# Mutating a nanobody against a DUF5615 protein

The target is a DUF5615 domain-containing protein from Candidatus Curtissbacteria, and the sequence used here may cover just one domain.

Target sequence: MLVPKAISDEQVALISKKDKRILITKDEDFTEYSQDAIFGVIWLRIPQSDLKVLLSSFEKLLSAGESFSNKLVILKSNTWDILELGSWE

Starting nanobody (VHH): QVQLVESGGGLVRTGGSLRLSCAASGSNPRIALAKWYRQAPGLQREWIATIFYNGTTVYASSVEGRFTGSRENEETVYLYLNNLEPEDTAVYYCEVRFRGDRPRYWGQGTQVTVSS

Computed backbone of the complex, before any changes:
Amino acid sequence: MLVPKAISDEQVALISKKDKRILITKDEDFTEYSQDAIFGVIWLRIPQSDLKVLLSSFEKLLSAGESFSNKLVILKSNTWDILELGSWE
Amino acid sequence: QVQLVESGGGLVRTGGSLRLSCAASGSNPRIALAKWYRQAPGLQREWIATIFYNGTTVYASSVEGRFTGSRENEETVYLYLNNLEPEDTAVYYCEVRFRGDRPRYWGQGTQVTVSS
């Protein structure tokens, strides 16, 4: 099977920062970026097979009115944690 | 020079438990971020847990509910392995970032062997 070439993690982070777009990902590699390198991250820790819980959890997060810029949001089933990007450095 | 030492591995039966330790030594080490990985023979290294600076922990789905990461202090983190299965057999590594320091540091690993 032919798979399209993926852009690198560094290119994804650059697009996020340049365009001021929140990255939504299951990839733990993006949890280590600083706020100078990425605009914001929502890290999904909900099984994709549980779509109803994923959607309801995401809706709860969005309804809470949090700012996601410069944040790492760890989205779990019906809850989340928020960390400052780069604060562990 | 900072060194990381993993310990706590060993041979255990299915259903058993172990506590792995990752301890930093050297000039005033302060762990800001710790990750646990494991590597079984012939397989790629697998991320299994992250312990953030504030104690928040996140786990790979393969180990969630059975493994617990915790932060003892600024120099030491633990990984508690419960309800072990033969598929958990691997060398376990910790990888850390220290406060104010860009490089990632990792130890030589500790062997966990789970017999049926």

The target's site combines acidic helix residues (Glu28, Glu32), a hydrophobic patch on its strands (Trp43, Leu72, Ile74, Leu83) and loop residues including Arg45, Ser87 and Trp88. Numbering runs sequentially along each chain, without an antibody scheme.

All structures and effects described here come from calculation, not laboratory measurement. Each candidate is made from, and compared with, the working design, meaning the best so far. Mutations are always in the nanobody.

## R99P

Arg99 in CDR3 only grazes target Trp88. With proline there, computed binding is essentially unchanged, and the mutation is not kept. Proline makes the same glancing contact, suggesting that the arginine side chain contributes little.

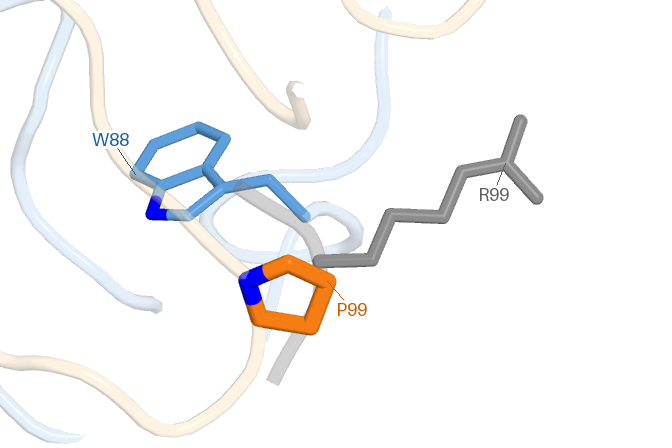
R99P beside target Trp88, with the old side chain gray, the new one orange and the target blue. These views use one predicted model apiece and draw its polar contacts as dashes; the discussion ignores those that don't recur across predictions.

## K35Y

Tyrosine replaces Lys35 of CDR1, which forms salt bridges with target Glu28 and Glu32. Computed binding goes down, and the candidate cannot be placed reliably on the target. A bulky, neutral ring probably cannot stand in for a positive charge between these carboxylates.

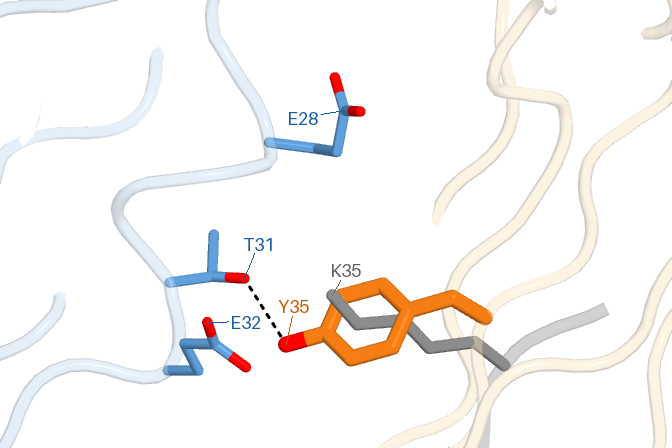
K35Y with target Glu28, Thr31 and Glu32.

## Y53N/T56A/G100S

In CDR2, Tyr53 rests against target Leu83 and Ser87, and Thr56 against target Asp81, while Gly100 in CDR3 brushes target Glu89. Mutating all three lowers computed binding and leaves the complex uncertain. The smaller CDR2 side chains may lose useful packing, but no single mutation can be blamed.

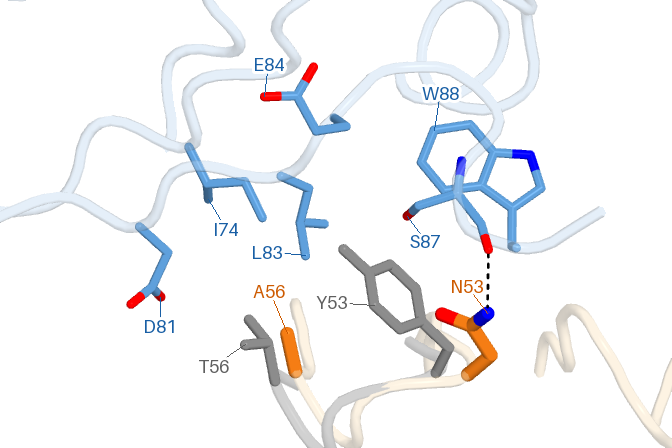
Y53N and T56A near target Asp81, Leu83 and Ser87.

## R104N

Arg104 in CDR3 forms a salt bridge with target Glu32. Asparagine leaves computed binding about level, so arginine stays. The amide hydrogen-bonds to the same glutamate, which may compensate for the lost charge pair.

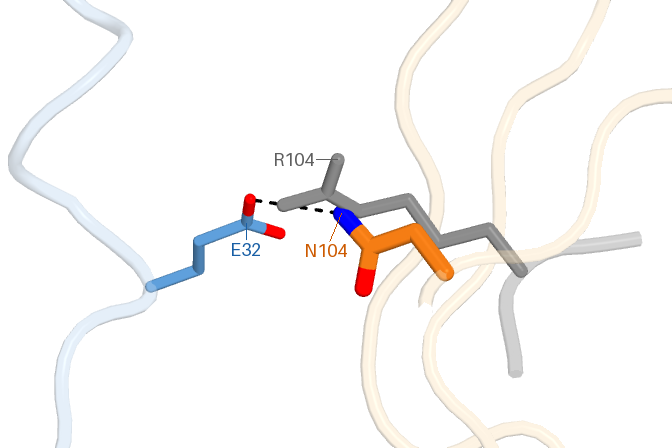
R104N with target Glu32.

## Y59L

Tyr59 in CDR2 hydrogen-bonds to target Arg45 through its backbone. Computed binding holds steady with leucine, which is not adopted. The bond survives, as expected of a main-chain contact, and Tyr53 gains a hydrogen bond to the backbone of target Glu84.

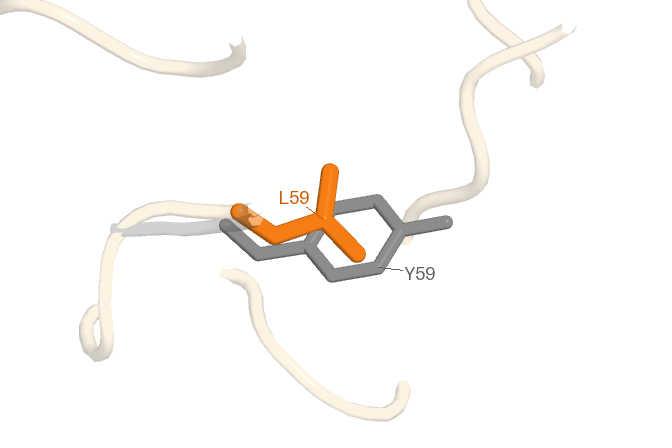
Y59L, with no target residue near enough to draw.

## D101S

Asp101 in CDR3 has no stable contact with the target. Changing it to serine makes no real difference to computed binding. Serine finds no partner either, and the starting sequence remains the working design.

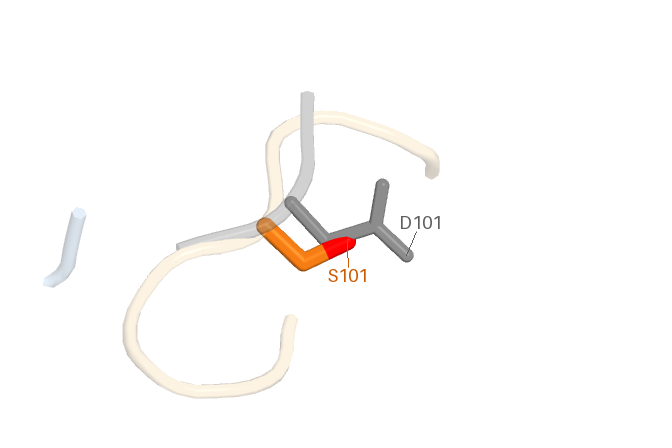
D101S, with no target residue in drawing range.

## T56G

This candidate removes the side chain of Thr56, which leans on target Asp81. Computed binding drops sharply, and no dependable pose emerges. Glycine offers no side-chain packing and loosens the backbone, and either effect could unsettle CDR2.

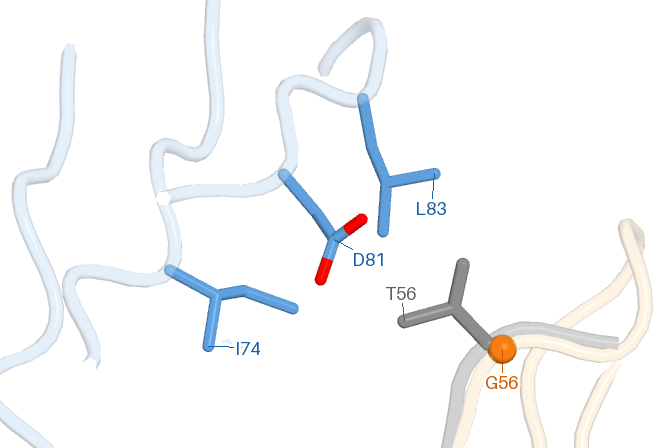
T56G laid onto the earlier design's pose, with target Ile74, Asp81 and Leu83.

## A32M/T50S/T56V

Ala32 in CDR1 lies against target Trp88, Thr50 in CDR2 has no lasting contact, and Thr56 meets target Asp81. With all three mutated, computed binding goes up, and this candidate becomes the working design.

Val56 retains threonine's branched shape and its contact, Ser50 skims target Trp43, and Met32 has no steady partner. Elsewhere, Lys35 gains a hydrogen bond to the backbone of target Glu28, while Arg97 and Arg104 settle against target Trp88 and Glu32, respectively. The benefit may come from a small shift across the interface, and cannot be assigned to one mutation.

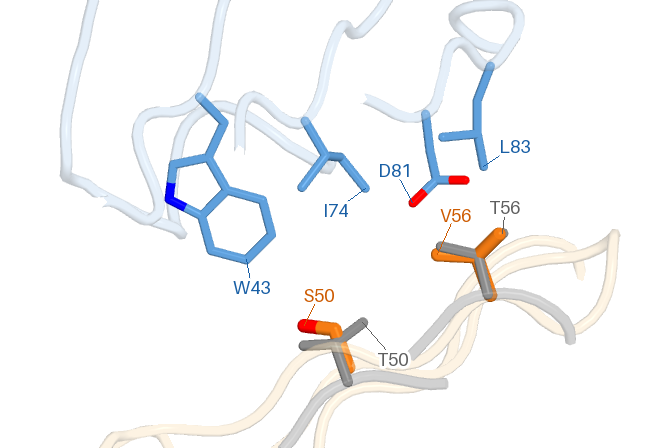
T56V and T50S with target Trp43, Ile74, Asp81 and Leu83.

## Y59G

Tyr59, whose backbone bonds to target Arg45, now loses its whole side chain. Computed binding hardly moves, and tyrosine is retained. Glycine makes the same bond, so the side chain appears dispensable. Gly100 also gains a backbone hydrogen bond with target Trp88, while Arg104 loses its packing against target Glu32.

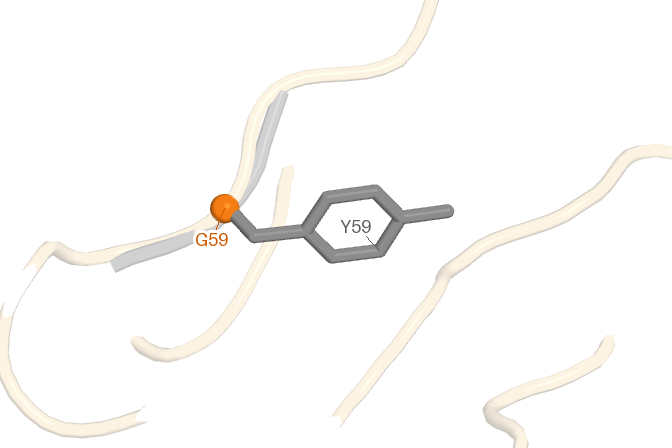
Y59G, with no target residue close enough to show.

## S50T/R99K/R104K

Ser50 lightly contacts target Trp43, Arg99 now has no steady partner, and Arg104 lies against target Glu32 in a salt bridge. These conservative swaps leave computed binding much as it was and are not carried forward.

Lys104 preserves the salt bridge, while Thr50 and Lys99 graze target Glu28 and Glu89, respectively. Other changes may cancel out: for example, Arg97 pairs with target Glu89, but Lys35 loses its bond to the target backbone.

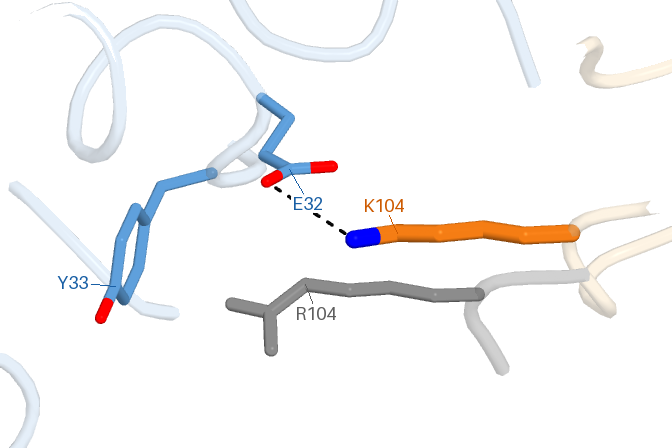
R104K with target Glu32 and Tyr33.

## V58L

Val58 in CDR2 nestles among target Trp43, Arg45 and Ile74. Leucine sends computed binding far down, with no trustworthy placement of the nanobody. Both residues are hydrophobic, so the likely problem is shape, with the longer leucine crowding a snug space.

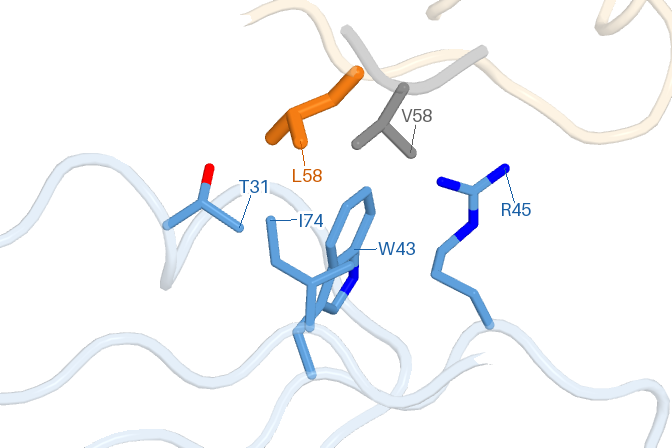
V58L with target Thr31, Trp43, Arg45 and Ile74.

## K35L/F52A/V56R

Lys35 pairs with target Glu28 and Glu32, Phe52 in CDR2 covers the target's hydrophobic patch and Thr31, and Val56 touches target Asp81. Replacing them together causes a steep fall in computed binding, and no clear pose results. Losing both the charge and the aromatic ring is a plausible cause, though the three effects cannot be separated.

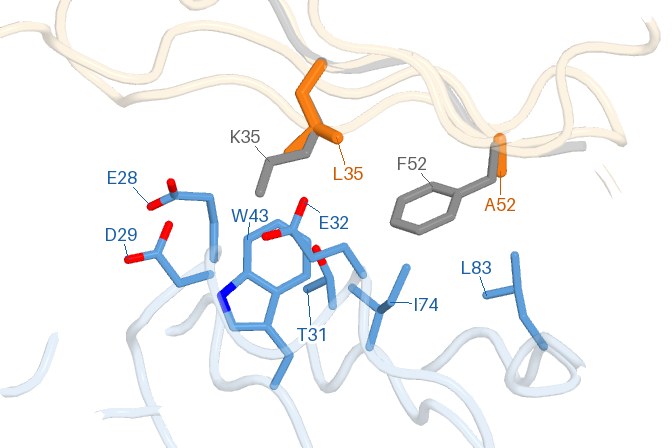
K35L and F52A laid onto the earlier design's pose, near target Glu28, Glu32, Trp43, Ile74 and Leu83.

## Y53F

Tyr53 contacts target Leu83 and hydrogen-bonds to the backbone of target Glu84. Without its hydroxyl, computed binding is about the same, and the working design stands. Phe53 lacks that bond but lies against target Leu83 and Ser87, so the ring may matter more than the hydroxyl. Among other shifts, a new backbone bond from Thr57 to target Lys76 could also compensate.

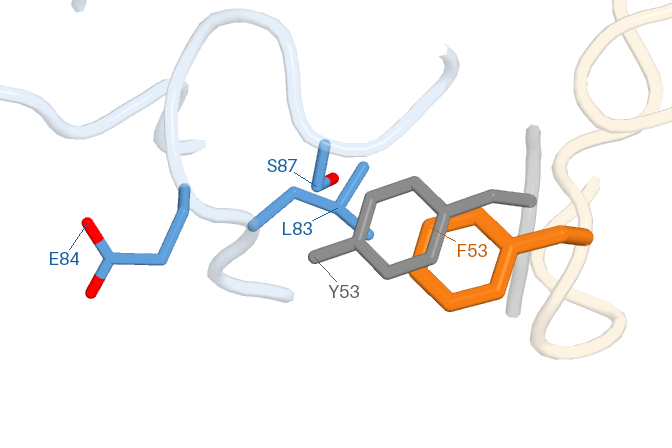
Y53F with target Leu83, Glu84 and Ser87.

## R99K

Arg99, which lacks a stable contact, becomes lysine, this time alone. Computed binding shows no clear change, so the mutation is set aside. Lys99 just reaches target Ser87 and Trp88, probably too lightly to matter.

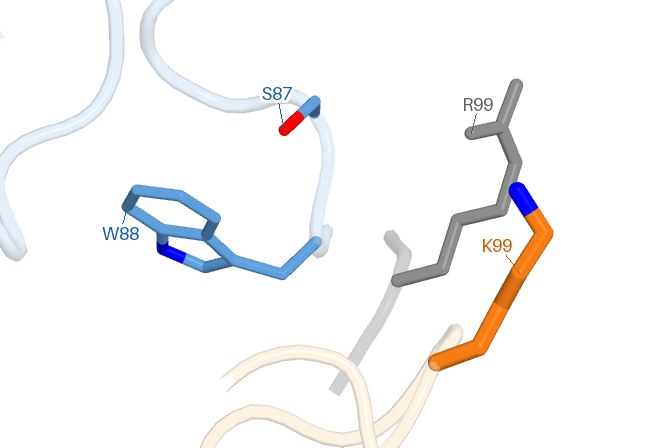
R99K with target Ser87 and Trp88.

## V58D

Aspartate puts a negative charge where Val58 meets target Trp43, Arg45 and Ile74. Computed binding goes down. Asp58 forms a salt bridge with target Arg45 and still touches target Trp43, but loses target Ile74, while Arg97 comes away from target Trp88. The new ion pair probably does not repay the cost of placing a charge in a largely hydrophobic spot.

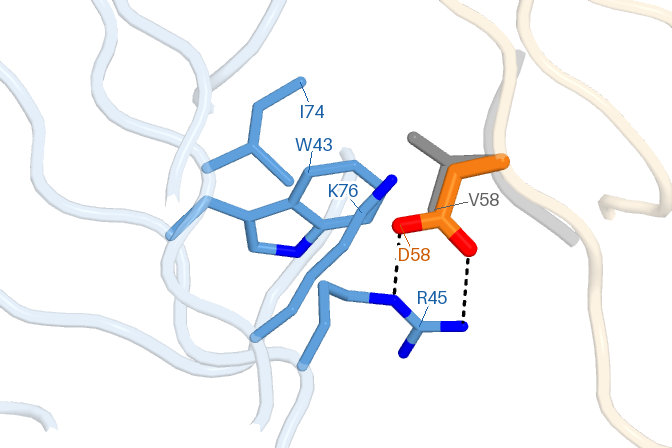
V58D with target Trp43, Arg45, Ile74 and Lys76.

## F98L

Phe98 in CDR3 makes no persistent contact with the target. Leucine raises computed binding and joins the working design. It only brushes target Trp88, and Lys35 loses its bond to the backbone of target Glu28, so the contacts do not explain the gain.

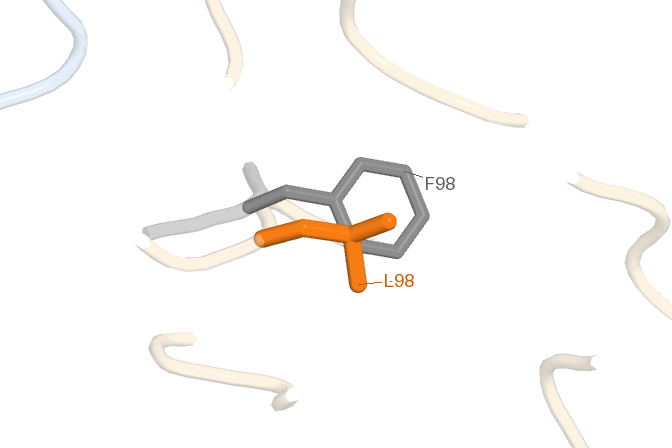
F98L, with no target residue near enough to draw.

## R99P beside Leu98

Arg99, still without a steady partner, is again changed to proline. Computed binding goes up, and the mutation is kept. Pro99 makes only faint contact with target Ser87 and Trp88, but Gly100 gains a backbone-to-backbone hydrogen bond with target Ser87. Tyr53 also reaches target Trp88, while Phe52 leaves target Thr31.

Proline may hold CDR3 in a shape that suits the target's loop. It made no difference in the starting design, so its value appears to depend on the mutations adopted since.

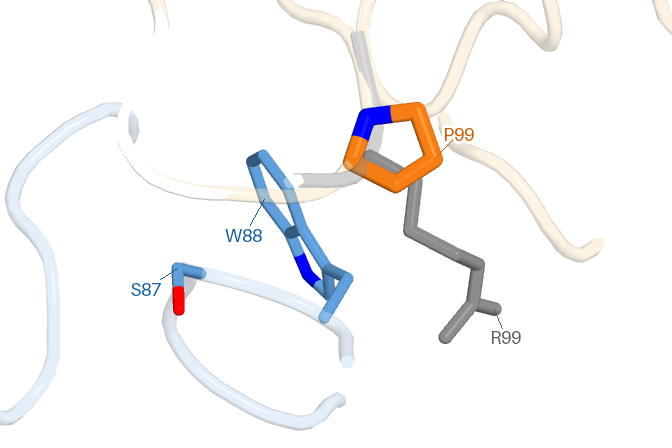
R99P with target Ser87 and Trp88.

## M32A/S50T/P99R

This candidate restores three starting residues. Met32 by now rests on target Trp88, Ser50 skims target Trp43, and Pro99 grazes target Ser87 and Trp88. Computed binding falls a long way.

Ala32 still meets target Trp88, and Thr50 and Arg99 make only light contacts. However, Asn54 loses target Leu83, and Arg97 and Gly100 lose their hydrogen bonds to the target backbone. One or more of the replaced residues probably helps position its neighbors.

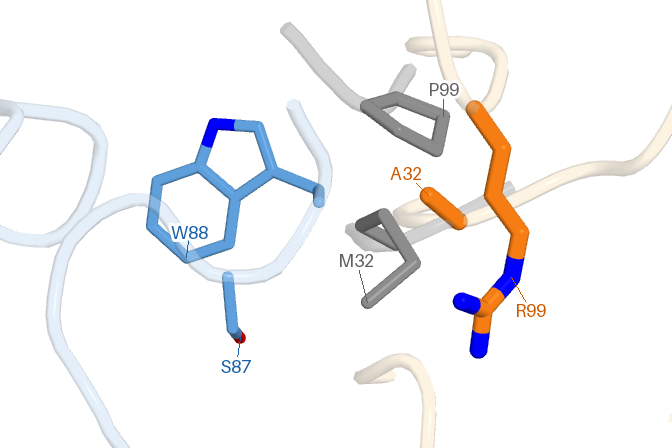
M32A and P99R with target Ser87 and Trp88.

## P103G

Pro103 in CDR3 has no regular contact with the target. With glycine in its place, computed binding goes down steeply. Gly103 has no partner either, but Tyr53 loses target Trp88 and Gly100 loses its bond with target Ser87, although Arg102 now reaches target Glu89. Proline's rigidity likely supports the loop's binding shape.

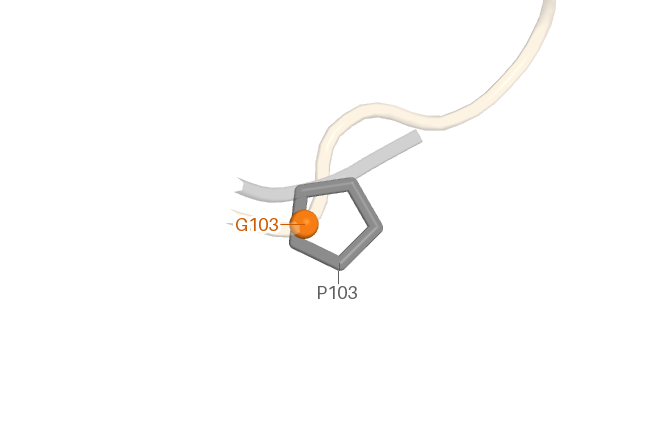
P103G, with no target residue in drawing range.

## The resulting design: A32M/T50S/T56V/F98L/R99P

The best design overall carries these five mutations. Its computed binding is far above that of the start, and its interface is predicted with confidence.

Final sequence: QVQLVESGGGLVRTGGSLRLSCAASGSNPRIMLAKWYRQAPGLQREWIASIFYNGVTVYASSVEGRFTGSRENEETVYLYLNNLEPEDTAVYYCEVRLPGDRPRYWGQGTQVTVSS

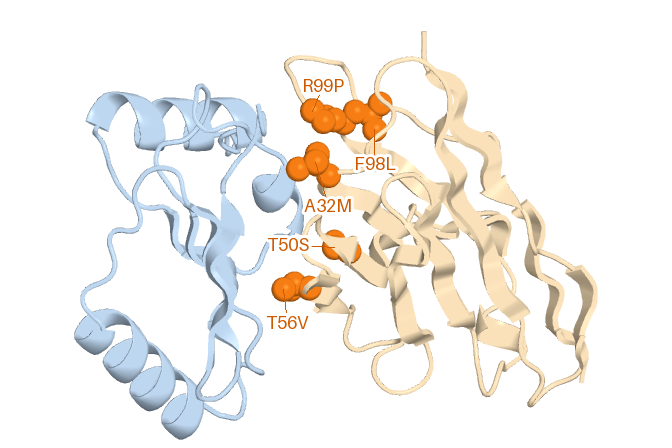
The whole final complex, with the target pale blue, the nanobody pale orange and side chains that differ from the start as orange spheres.

## What this target wants from a binder

The predictions favor a positive charge at nanobody position 35, facing target Glu28 and Glu32. Arg104 adds a salt bridge, though a neutral hydrogen-bond donor does about as well. Trp47 and Phe52 supply aromatic surface for the target's hydrophobic patch, although neither is tested alone. Position 58 favors compact, nonpolar valine, position 56 a small branched side chain, and position 53 apparently an aromatic ring.

Near target Ser87 and Trp88, CDR3 shape seems to count most: the models favor Leu98, Pro99 and Pro103, with Gly100 bonding through its backbone. Met32 and Ser50 are best kept with them, though their separate roles are unresolved. Positions 59 and 101 tolerate the substitutions tried.

The predictions argue against tyrosine at 35, leucine or aspartate at 58, and glycine at 56 or 103.